# Mutating a nanobody against an antibiotic biosynthesis monooxygenase

The site on this antibiotic biosynthesis monooxygenase from Opitutae poses a mixed chemical problem. Acidic side chains lie among nonpolar ones, across helices, loops and an exposed strand, so a binder must cover greasy surface while accommodating charges that favor water.

Target sequence: MSHIVILEGSVPTDKLEACVELFAKNRLADTKTYDGCQSCLGAVNKSESVITLWTQWESAEHFDRYMEWRTERGDFAEVLSYFIGEPRITRSKLFFS

Starting nanobody (VHH): QVQLQESGGGLVQAGGSLRLSCAVSGSLSSFSLVGWYRQAPGKQREFVASITKRGTTVYRDSVKGRFTISRDNAKNTVYLQMNSLKPEDTAVYYCNAVRLGYGEDPAPKFYWGQGTQVTVSS

This is the structural model for those sequences.
Amino acid sequence: MSHIVILEGSVPTDKLEACVELFAKNRLADTKTYDGCQSCLGAVNKSESVITLWTQWESAEHFDRYMEWRTERGDFAEVLSYFIGEPRITRSKLFFS
Amino acid sequence: QVQLQESGGGLVQAGGSLRLSCAVSGSLSSFSLVGWYRQAPGKQREFVASITKRGTTVYRDSVKGRFTISRDNAKNTVYLQMNSLKPEDTAVYYCNAVRLGYGEDPAPKFYWGQGTQVTVSS
């Protein structure tokens, strides 16, 4: 069953470009090729200074392994350091595509 | 119930040192990421430092080389050693802990302490 993880967070305007570059060049490139990743999209709303990531996984367990790997590398902490407050992170089962 | 209790804040002269402690109820090892944020008056809360379950550390650039985060799982405590303090380090410092979700659990949960004041005078 496909598993959808969406991250949405606000970034200070003076850090937005650097944050988009981090995701596009480092984070999403790695994510796209990680075992079980089926889709990986990043979007930016420049006027609101908000980044949204959409990822699709073969299963919740594939995402669990990916997230543990990402966190222990320090990558999740680095991403969190860009956000104002907590990002919103949700997990859902895909019901239509 | 997860509770985080900070201590060790205070007034210190520029160039001085302080060590913050965060006592975590339950098992510190159950959290994937623990760390410190700070908030100065009129500013947004900002990241300071974090440490993973296995010891990987991340620092805000402006504190790198001056601050050291560490954890003691046996004491369920996270520490922030702050050296070479500057007036711009003045803020309320908050302990933060993150528990990753698994399977059908919700996405990562964030837990916060009440904060401890650090004031650096010139």
């Amino acid at each position: 069953m496909s598993h959808i993880v969406i991250l949405e967070g606000s970034v200070p305007t003076d850090k937005l470009e650097a944050c988009v570059e981090l995701f596009a060049k480092n984070r999403l490139a790695d994510t796209k090729t990680y075992d079980g990743c089926q889709s990986c999209l990043g979007a930016v709303n420049k006027s609101e200074s908000v980044i949204t990531l959409w990822t699709q996984w073969e299963s919740a367990e594939h995402f669990d392994r990916y997230m543990e790997w990402r966190t222990e590398r320090g990558d999740f902490a680095e991403v969190l350091s860009y956000f104002i407050g907590e990002p919103r992170i949700t997990r859902s089962k895909l019901f239509f595509s | 119930q997860v509770q985080l209790q900070e201590s060790g804040g205070g007034l210190v002269q520029a160039g001085g040192s302080l060590r913050l402690s965060c006592a975590v109820s339950g098992s510190l090892s159950s959290f994937s990421l623990v760390g410190w944020y700070r908030q100065a008056p009129g500013k947004q809360r900002e990241f300071v430092a974090s440490i993973t379950k296995r010891g990987t550390t991340v620092y805000r650039d402006s504190v790198k080389g001056r601050f050291t985060i560490s954890r003691d799982n046996a004491k369920n405590t996270v520490y922030l050693q702050m050296n070479s303090l500057k007036p711009e380090d003045t803020a309320v410092y908050y302990c933060n802990a993150v528990r990753l979700g698994y399977g059908e659990d919700p996405a990562p949960k964030f837990y916060w302490g009440q904060g401890t004041q650090v004031t650096v005078s010139s």

All structures and binding effects described here were predicted by computation, and none was measured experimentally. Numbering is sequential along each chain and follows no antibody scheme. Residues belong to the nanobody unless labelled as the target's. Each trial was made from the running best and compared with it.

## CDR3 and the target's strand

Trial 1 introduced F110R in CDR3, where Phe110 rested against target Leu80 and Glu86. Predicted binding was greatly reduced. Arginine kept both neighbors and added hydrogen bonds involving the backbone, but CDR2 lost backbone bonds to target Glu72. The new polar contacts probably could not replace a nonpolar ring.

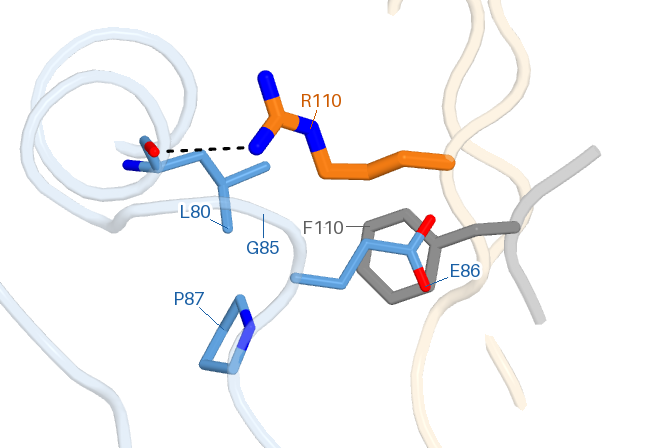
F110R beside target Leu80, Glu86 and Pro87, with the old side chain gray, the new one orange and target residues blue. These views use one predicted model apiece and draw its polar contacts as dashes; the description keeps to bonds found in a majority of the models.

Trial 2 combined G103Q and F110L. The backbone of Gly103, also in CDR3, hydrogen-bonded to target Asp64 and Arg91, while Phe110 touched target Leu80 and Glu86. The pair was predicted to be damaging. Leucine retained the ring's partners, but glutamine lost the bond to target Asp64. Either mutation could have been responsible.

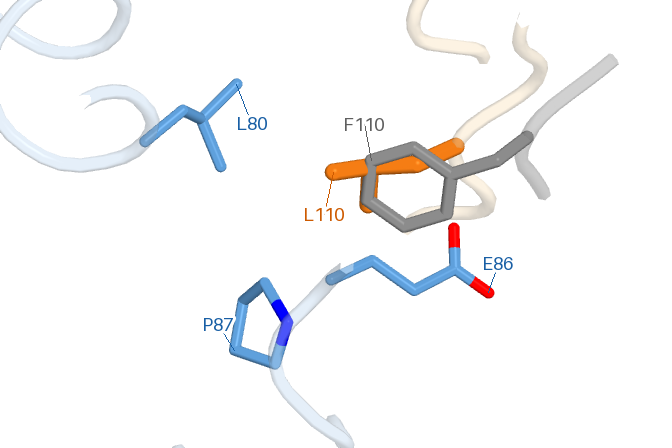
F110L with target Leu80, Glu86 and Pro87.

## CDR1 and CDR2 along the helix

In trial 3, S32F enlarged a CDR1 serine that grazed target Thr71 and Glu72. This variant underperformed in silico. The ring only brushed target Thr71, and Lys53 and Thr56 lost backbone-mediated bonds to target Glu72, suggesting that the bulk disturbed CDR2 for little return.

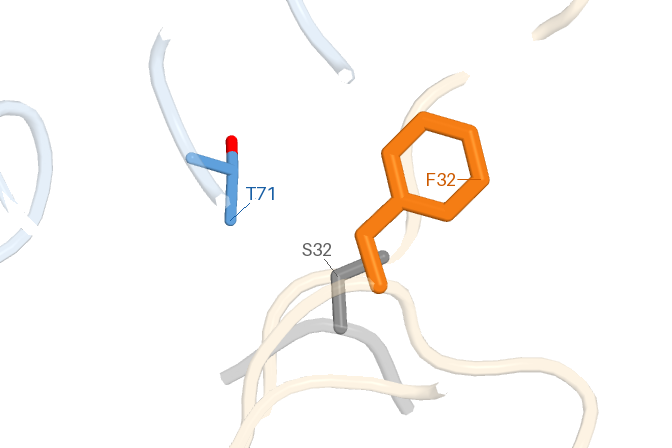
S32F near target Thr71.

Trial 4 made K53R in CDR2, where the lysine's backbone bonded to target Glu72. Predicted binding was essentially unchanged. Arginine formed a salt bridge with target Glu68 in place of that bond, apparently an even exchange.

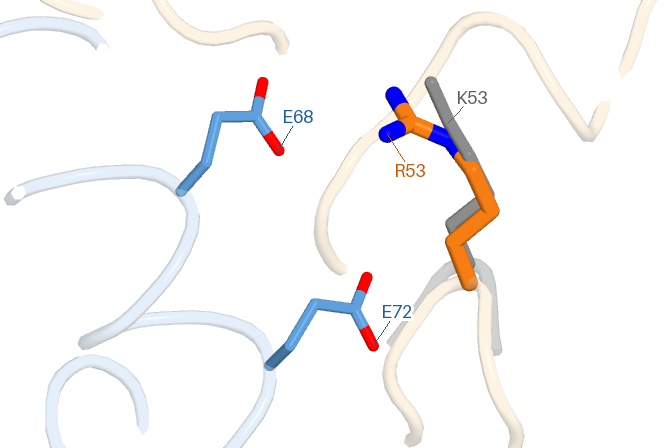
K53R with target Glu68 and Glu72.

## CDR3 and its neighboring loops

Trial 5 brought together T56Q, Y102L, G103L and P108N. In CDR2, Thr56 bonded to the backbone of target Glu72. In CDR3, Tyr102 touched target Asp64, Gly103 bonded to target Asp64 and Arg91, and Pro108 lay against target Ile89. The variant was expected to be a much weaker binder. It could not be placed reliably on the target, so the contacts offered no explanation.

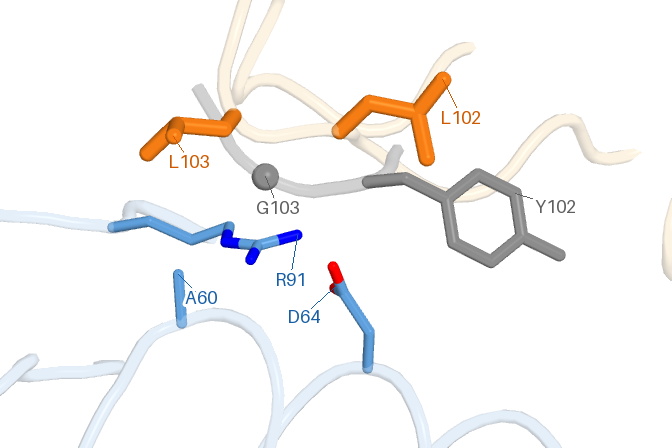
G103L and Y102L with target Ala60, Asp64 and Arg91.

Trial 6 paired G103I, at the glycine bonded to target Asp64 and Arg91, with P108G, at the proline touching target Ile89. Predicted binding was reduced. Gly108 gained a backbone bond with target Ile89, but Ile103 lost the glycine's bonds and merely skimmed target Ala60. A branched residue may have distorted the loop, though removing the proline could also have loosened it.

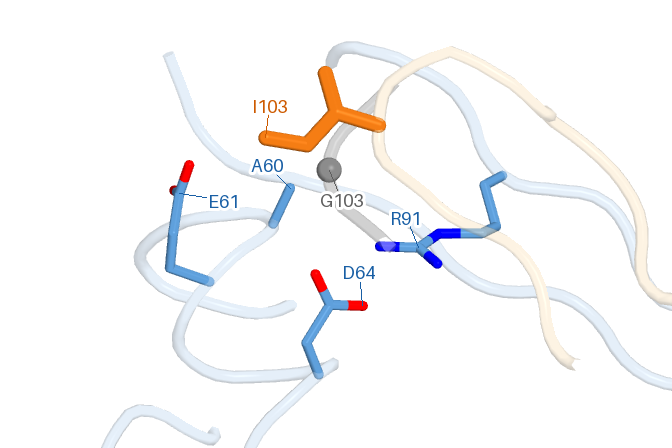
G103I with target Ala60, Asp64 and Arg91.

Trial 7 tested T56V, replacing the hydroxyl that bonded to the backbone of target Glu72 with a methyl group. The mutation was predicted to be advantageous and gave a new running best. Valine lay loosely by target Glu72, Arg73 and Gly74, while Leu100 gained contact with target Glu68. The threonine's bond was evidently dispensable, but the contacts did not clearly explain the gain.

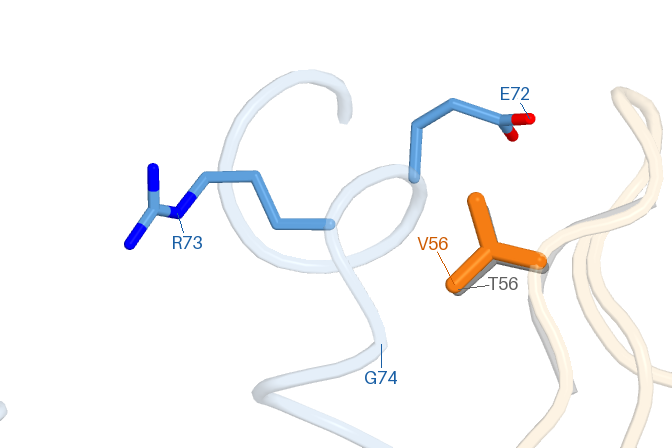
T56V beside target Glu72, Arg73 and Gly74.

Trial 8 combined S32V, Y102H, P108M and F110Y. Ser32 grazed target Thr71, and Tyr102 touched target Asp64 and bonded to target Glu68. Pro108 met target Ile89, and Phe110 met target Leu80 and Glu86. The combination underperformed in silico. Val32 settled against target Thr71, and Met108 reached target Met67, Phe76 and Ile89. However, His102 lost the tyrosine's bond, and Tyr110 left target Leu80 while bonding to the backbone of target Pro87. Such losses may have outweighed the added packing.

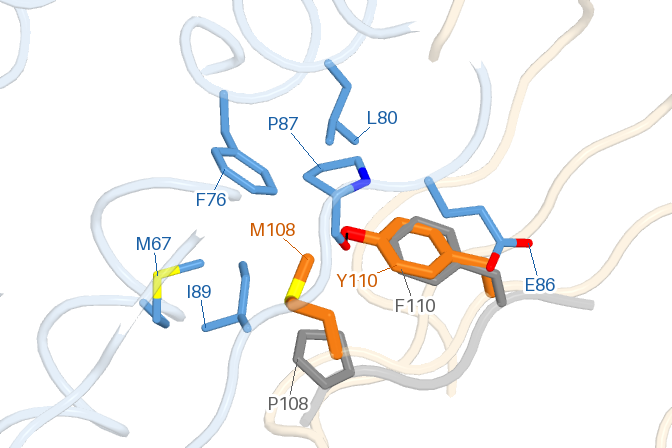
F110Y and P108M with target Met67, Phe76, Leu80, Glu86, Pro87 and Ile89.

Trial 9 comprised S32W, L100W, G103S and F110L. Ser32 lay near target Thr71, and Leu100 rested on target Met67 and Glu68. Gly103 bonded to target Asp64 and Arg91, and Phe110 touched target Leu80 and Glu86. Predicted binding fell sharply, and no dependable bound arrangement emerged. Crowding by the tryptophans was plausible but unconfirmed.

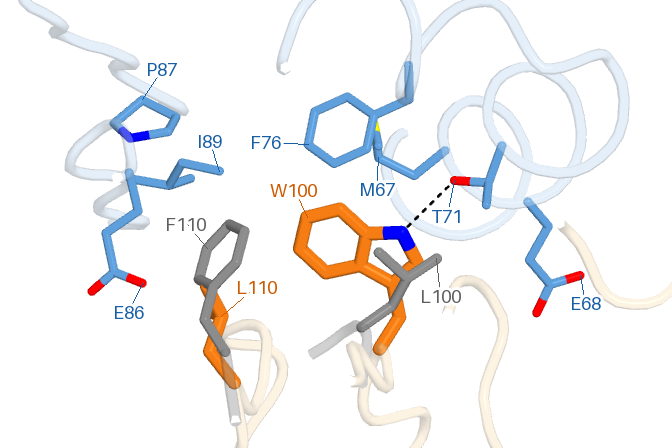
L100W and F110L with target Met67, Glu68, Thr71, Phe76, Glu86 and Ile89.

## The surface around target Phe76

Trial 10 joined R54K in CDR2 with V98F in CDR3. Arg54 touched target Glu72 and bonded to it through the backbone, while Val98 scarcely reached target Phe76. This variant was expected to be a stronger binder and became the running best. Lys54 kept the contact without the bond, and Phe98 spanned target Met67, Phe76 and Ile89. Framework Tyr37 and Arg45 also engaged target Gly85. Filling the nonpolar patch was the likeliest benefit, although neither mutation was tested alone.

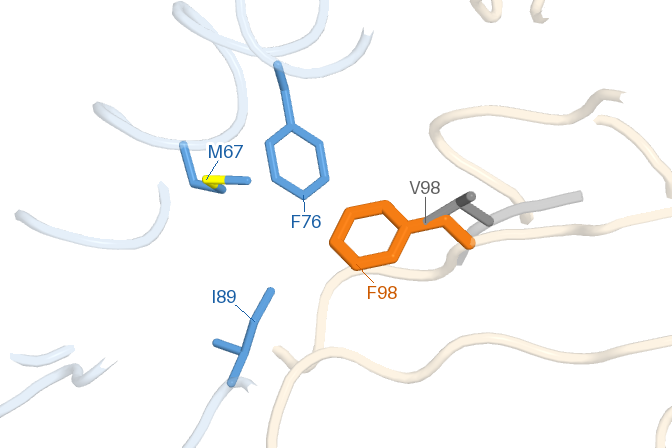
V98F with target Met67, Phe76 and Ile89.

Trial 11 introduced F98G, L100M, P106S and F110V in CDR3. Phe98 covered target Met67, Phe76 and Ile89, Leu100 touched target Met67, and Pro106 brushed target Arg91. Phe110 by then reached target Phe76, Leu80, Glu86, Pro87 and Ile89. The set was predicted to be severely damaging. Met100 kept its partner and Ser106 gained a backbone bond to target Arg91, but Gly98 made no lasting contact and Val110 retained only target Glu86. Removing both rings probably emptied the hydrophobic center.

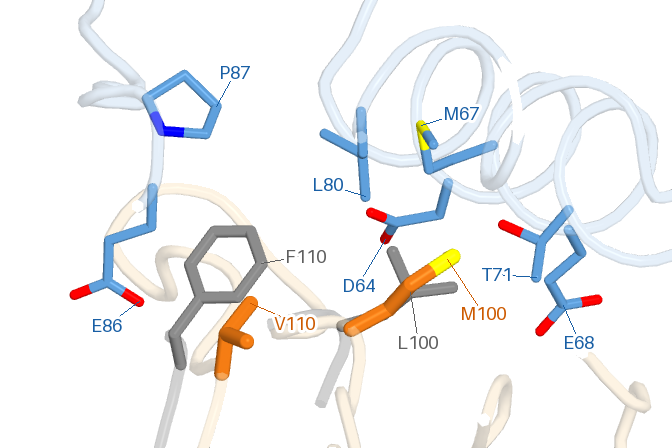
F110V and L100M with target Met67, Glu68, Leu80, Glu86 and Pro87.

## CDR2 and the polar margins

Trial 12 revisited K53R, with Lys53 now lacking any persistent target contact. The mutation was predicted to be tolerated, with no real change, and was not retained. The salt bridge with target Glu68 reappeared, while Tyr102 lost target Asp64. Competition from water may have limited the value of this ion pair.

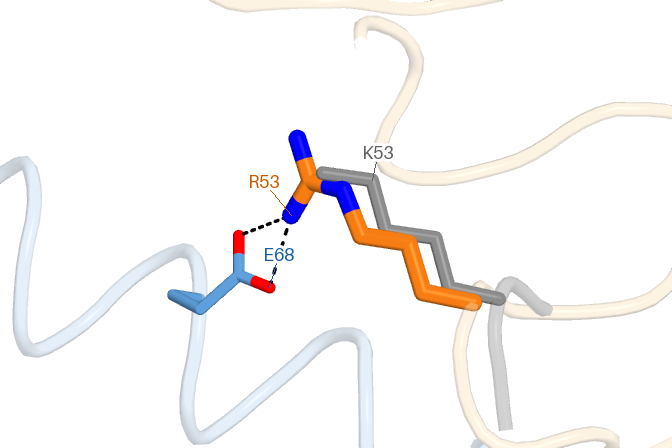
K53R with target Glu68.

Trial 13 combined V58Y in CDR2 with Y102H, E104S and D105G in CDR3. Val58 touched target Gly74 and Ala77, and Tyr102 touched target Asp64. Glu104 formed a salt bridge with target Lys93, and Asp105 grazed target Arg91. Predicted binding was improved, and all four mutations were carried forward. Tyr58 extended across target Ala77, Glu78 and Ser81. Gly105 gained a backbone bond to target Arg91 as Gly101 lost one, while His102 and Ser104 made only glancing contacts. Wider helix coverage and less negative charge near an acidic surface may both have helped, but their effects were not separated.

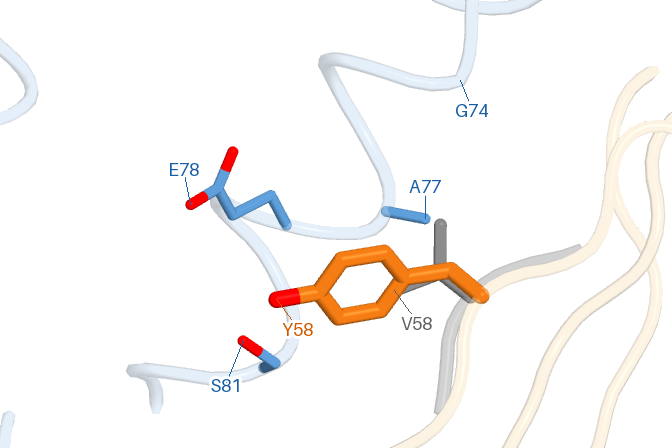
V58Y with target Gly74, Ala77, Glu78 and Ser81.

Trial 14 made K54P, at the lysine lying against target Glu72. Predicted binding stayed about level, and lysine was kept. Proline preserved the contact and Ser32 gained one with target Thr71, suggesting that positive charge at position 54 was unnecessary.

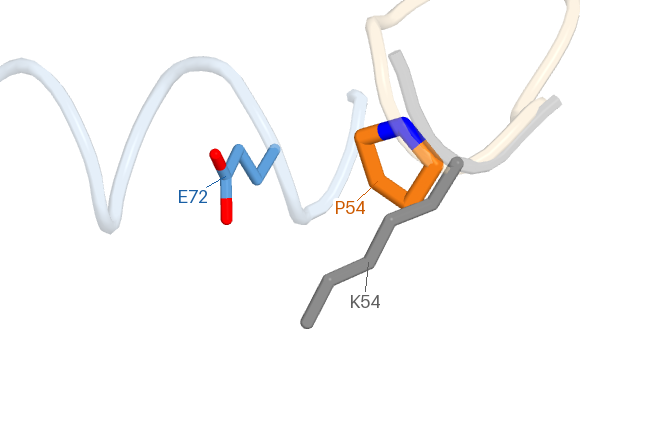
K54P with target Glu72.

## The surface around target Leu80

Trial 15 returned to F110R, with the ring now contacting target Phe76, Leu80, Glu86 and Pro87. The variant markedly underperformed in silico. Arginine formed a salt bridge with target Glu86 but lost target Phe76 and Pro87, and framework contacts with target Ile84 and Gly85 disappeared. As in trial 1, charge seemed a poor substitute for aromatic packing.

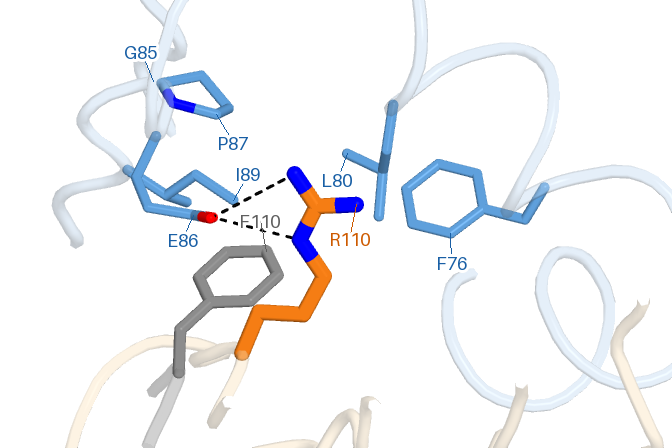
F110R with target Phe76, Leu80, Gly85, Glu86 and Pro87.

Trial 16 placed S50D in CDR2, where serine lightly touched target Ala77. It was predicted to be highly damaging. Aspartate pressed against that alanine, while framework contacts with target Leu80 and Gly85 were lost. Confining a carboxylate against nonpolar surface, without a compensating charge, was the probable cost.

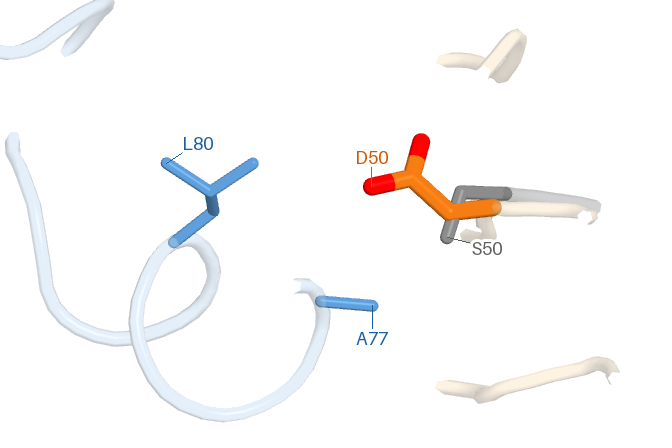
S50D with target Ala77 and Leu80.

## What the predictions favor

The overall best design came from trial 13 and carried R54K, T56V, V58Y, V98F, Y102H, E104S and D105G. Its interface was modelled with confidence, and it was expected to be a much stronger binder than the starting nanobody.

Final sequence: QVQLQESGGGLVQAGGSLRLSCAVSGSLSSFSLVGWYRQAPGKQREFVASITKKGVTYYRDSVKGRFTISRDNAKNTVYLQMNSLKPEDTAVYYCNAFRLGHGSGPAPKFYWGQGTQVTVSS

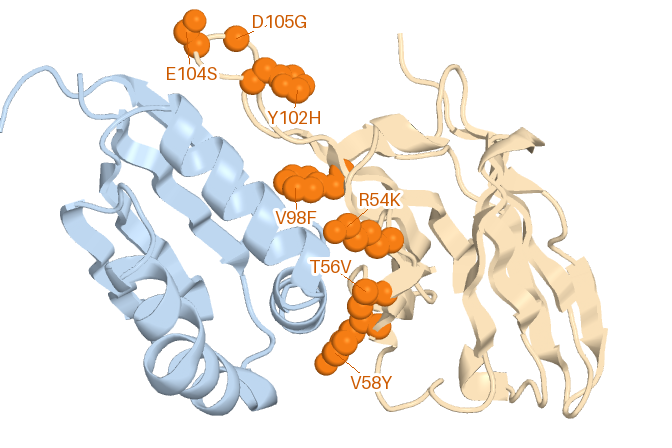
The whole final complex, with the target pale blue, the binder pale orange and side chains that differ from the start as orange spheres.

The predictions favored an aromatic center, with Phe98 over target Met67, Phe76 and Ile89, and Phe110 over target Phe76, Leu80, Glu86 and Pro87. Leu100 and Pro108 flanked it, Tyr58 covered the helix near target Ala77, and the framework met target Ile84 through Glu86. Glycines at 103 and 105 supplied backbone bonds to target Arg91. Every variant replacing Gly103 fared worse, although each carried other mutations.

At the margins, valine was preferred to threonine at 56, position 53 accepted lysine or arginine, and position 54 accepted lysine or proline. The predictions argued against a bulky ring at 32, aspartate at 50 and arginine at 110. On this target, they favored preserving nonpolar coverage and backbone pairing over adding salt bridges.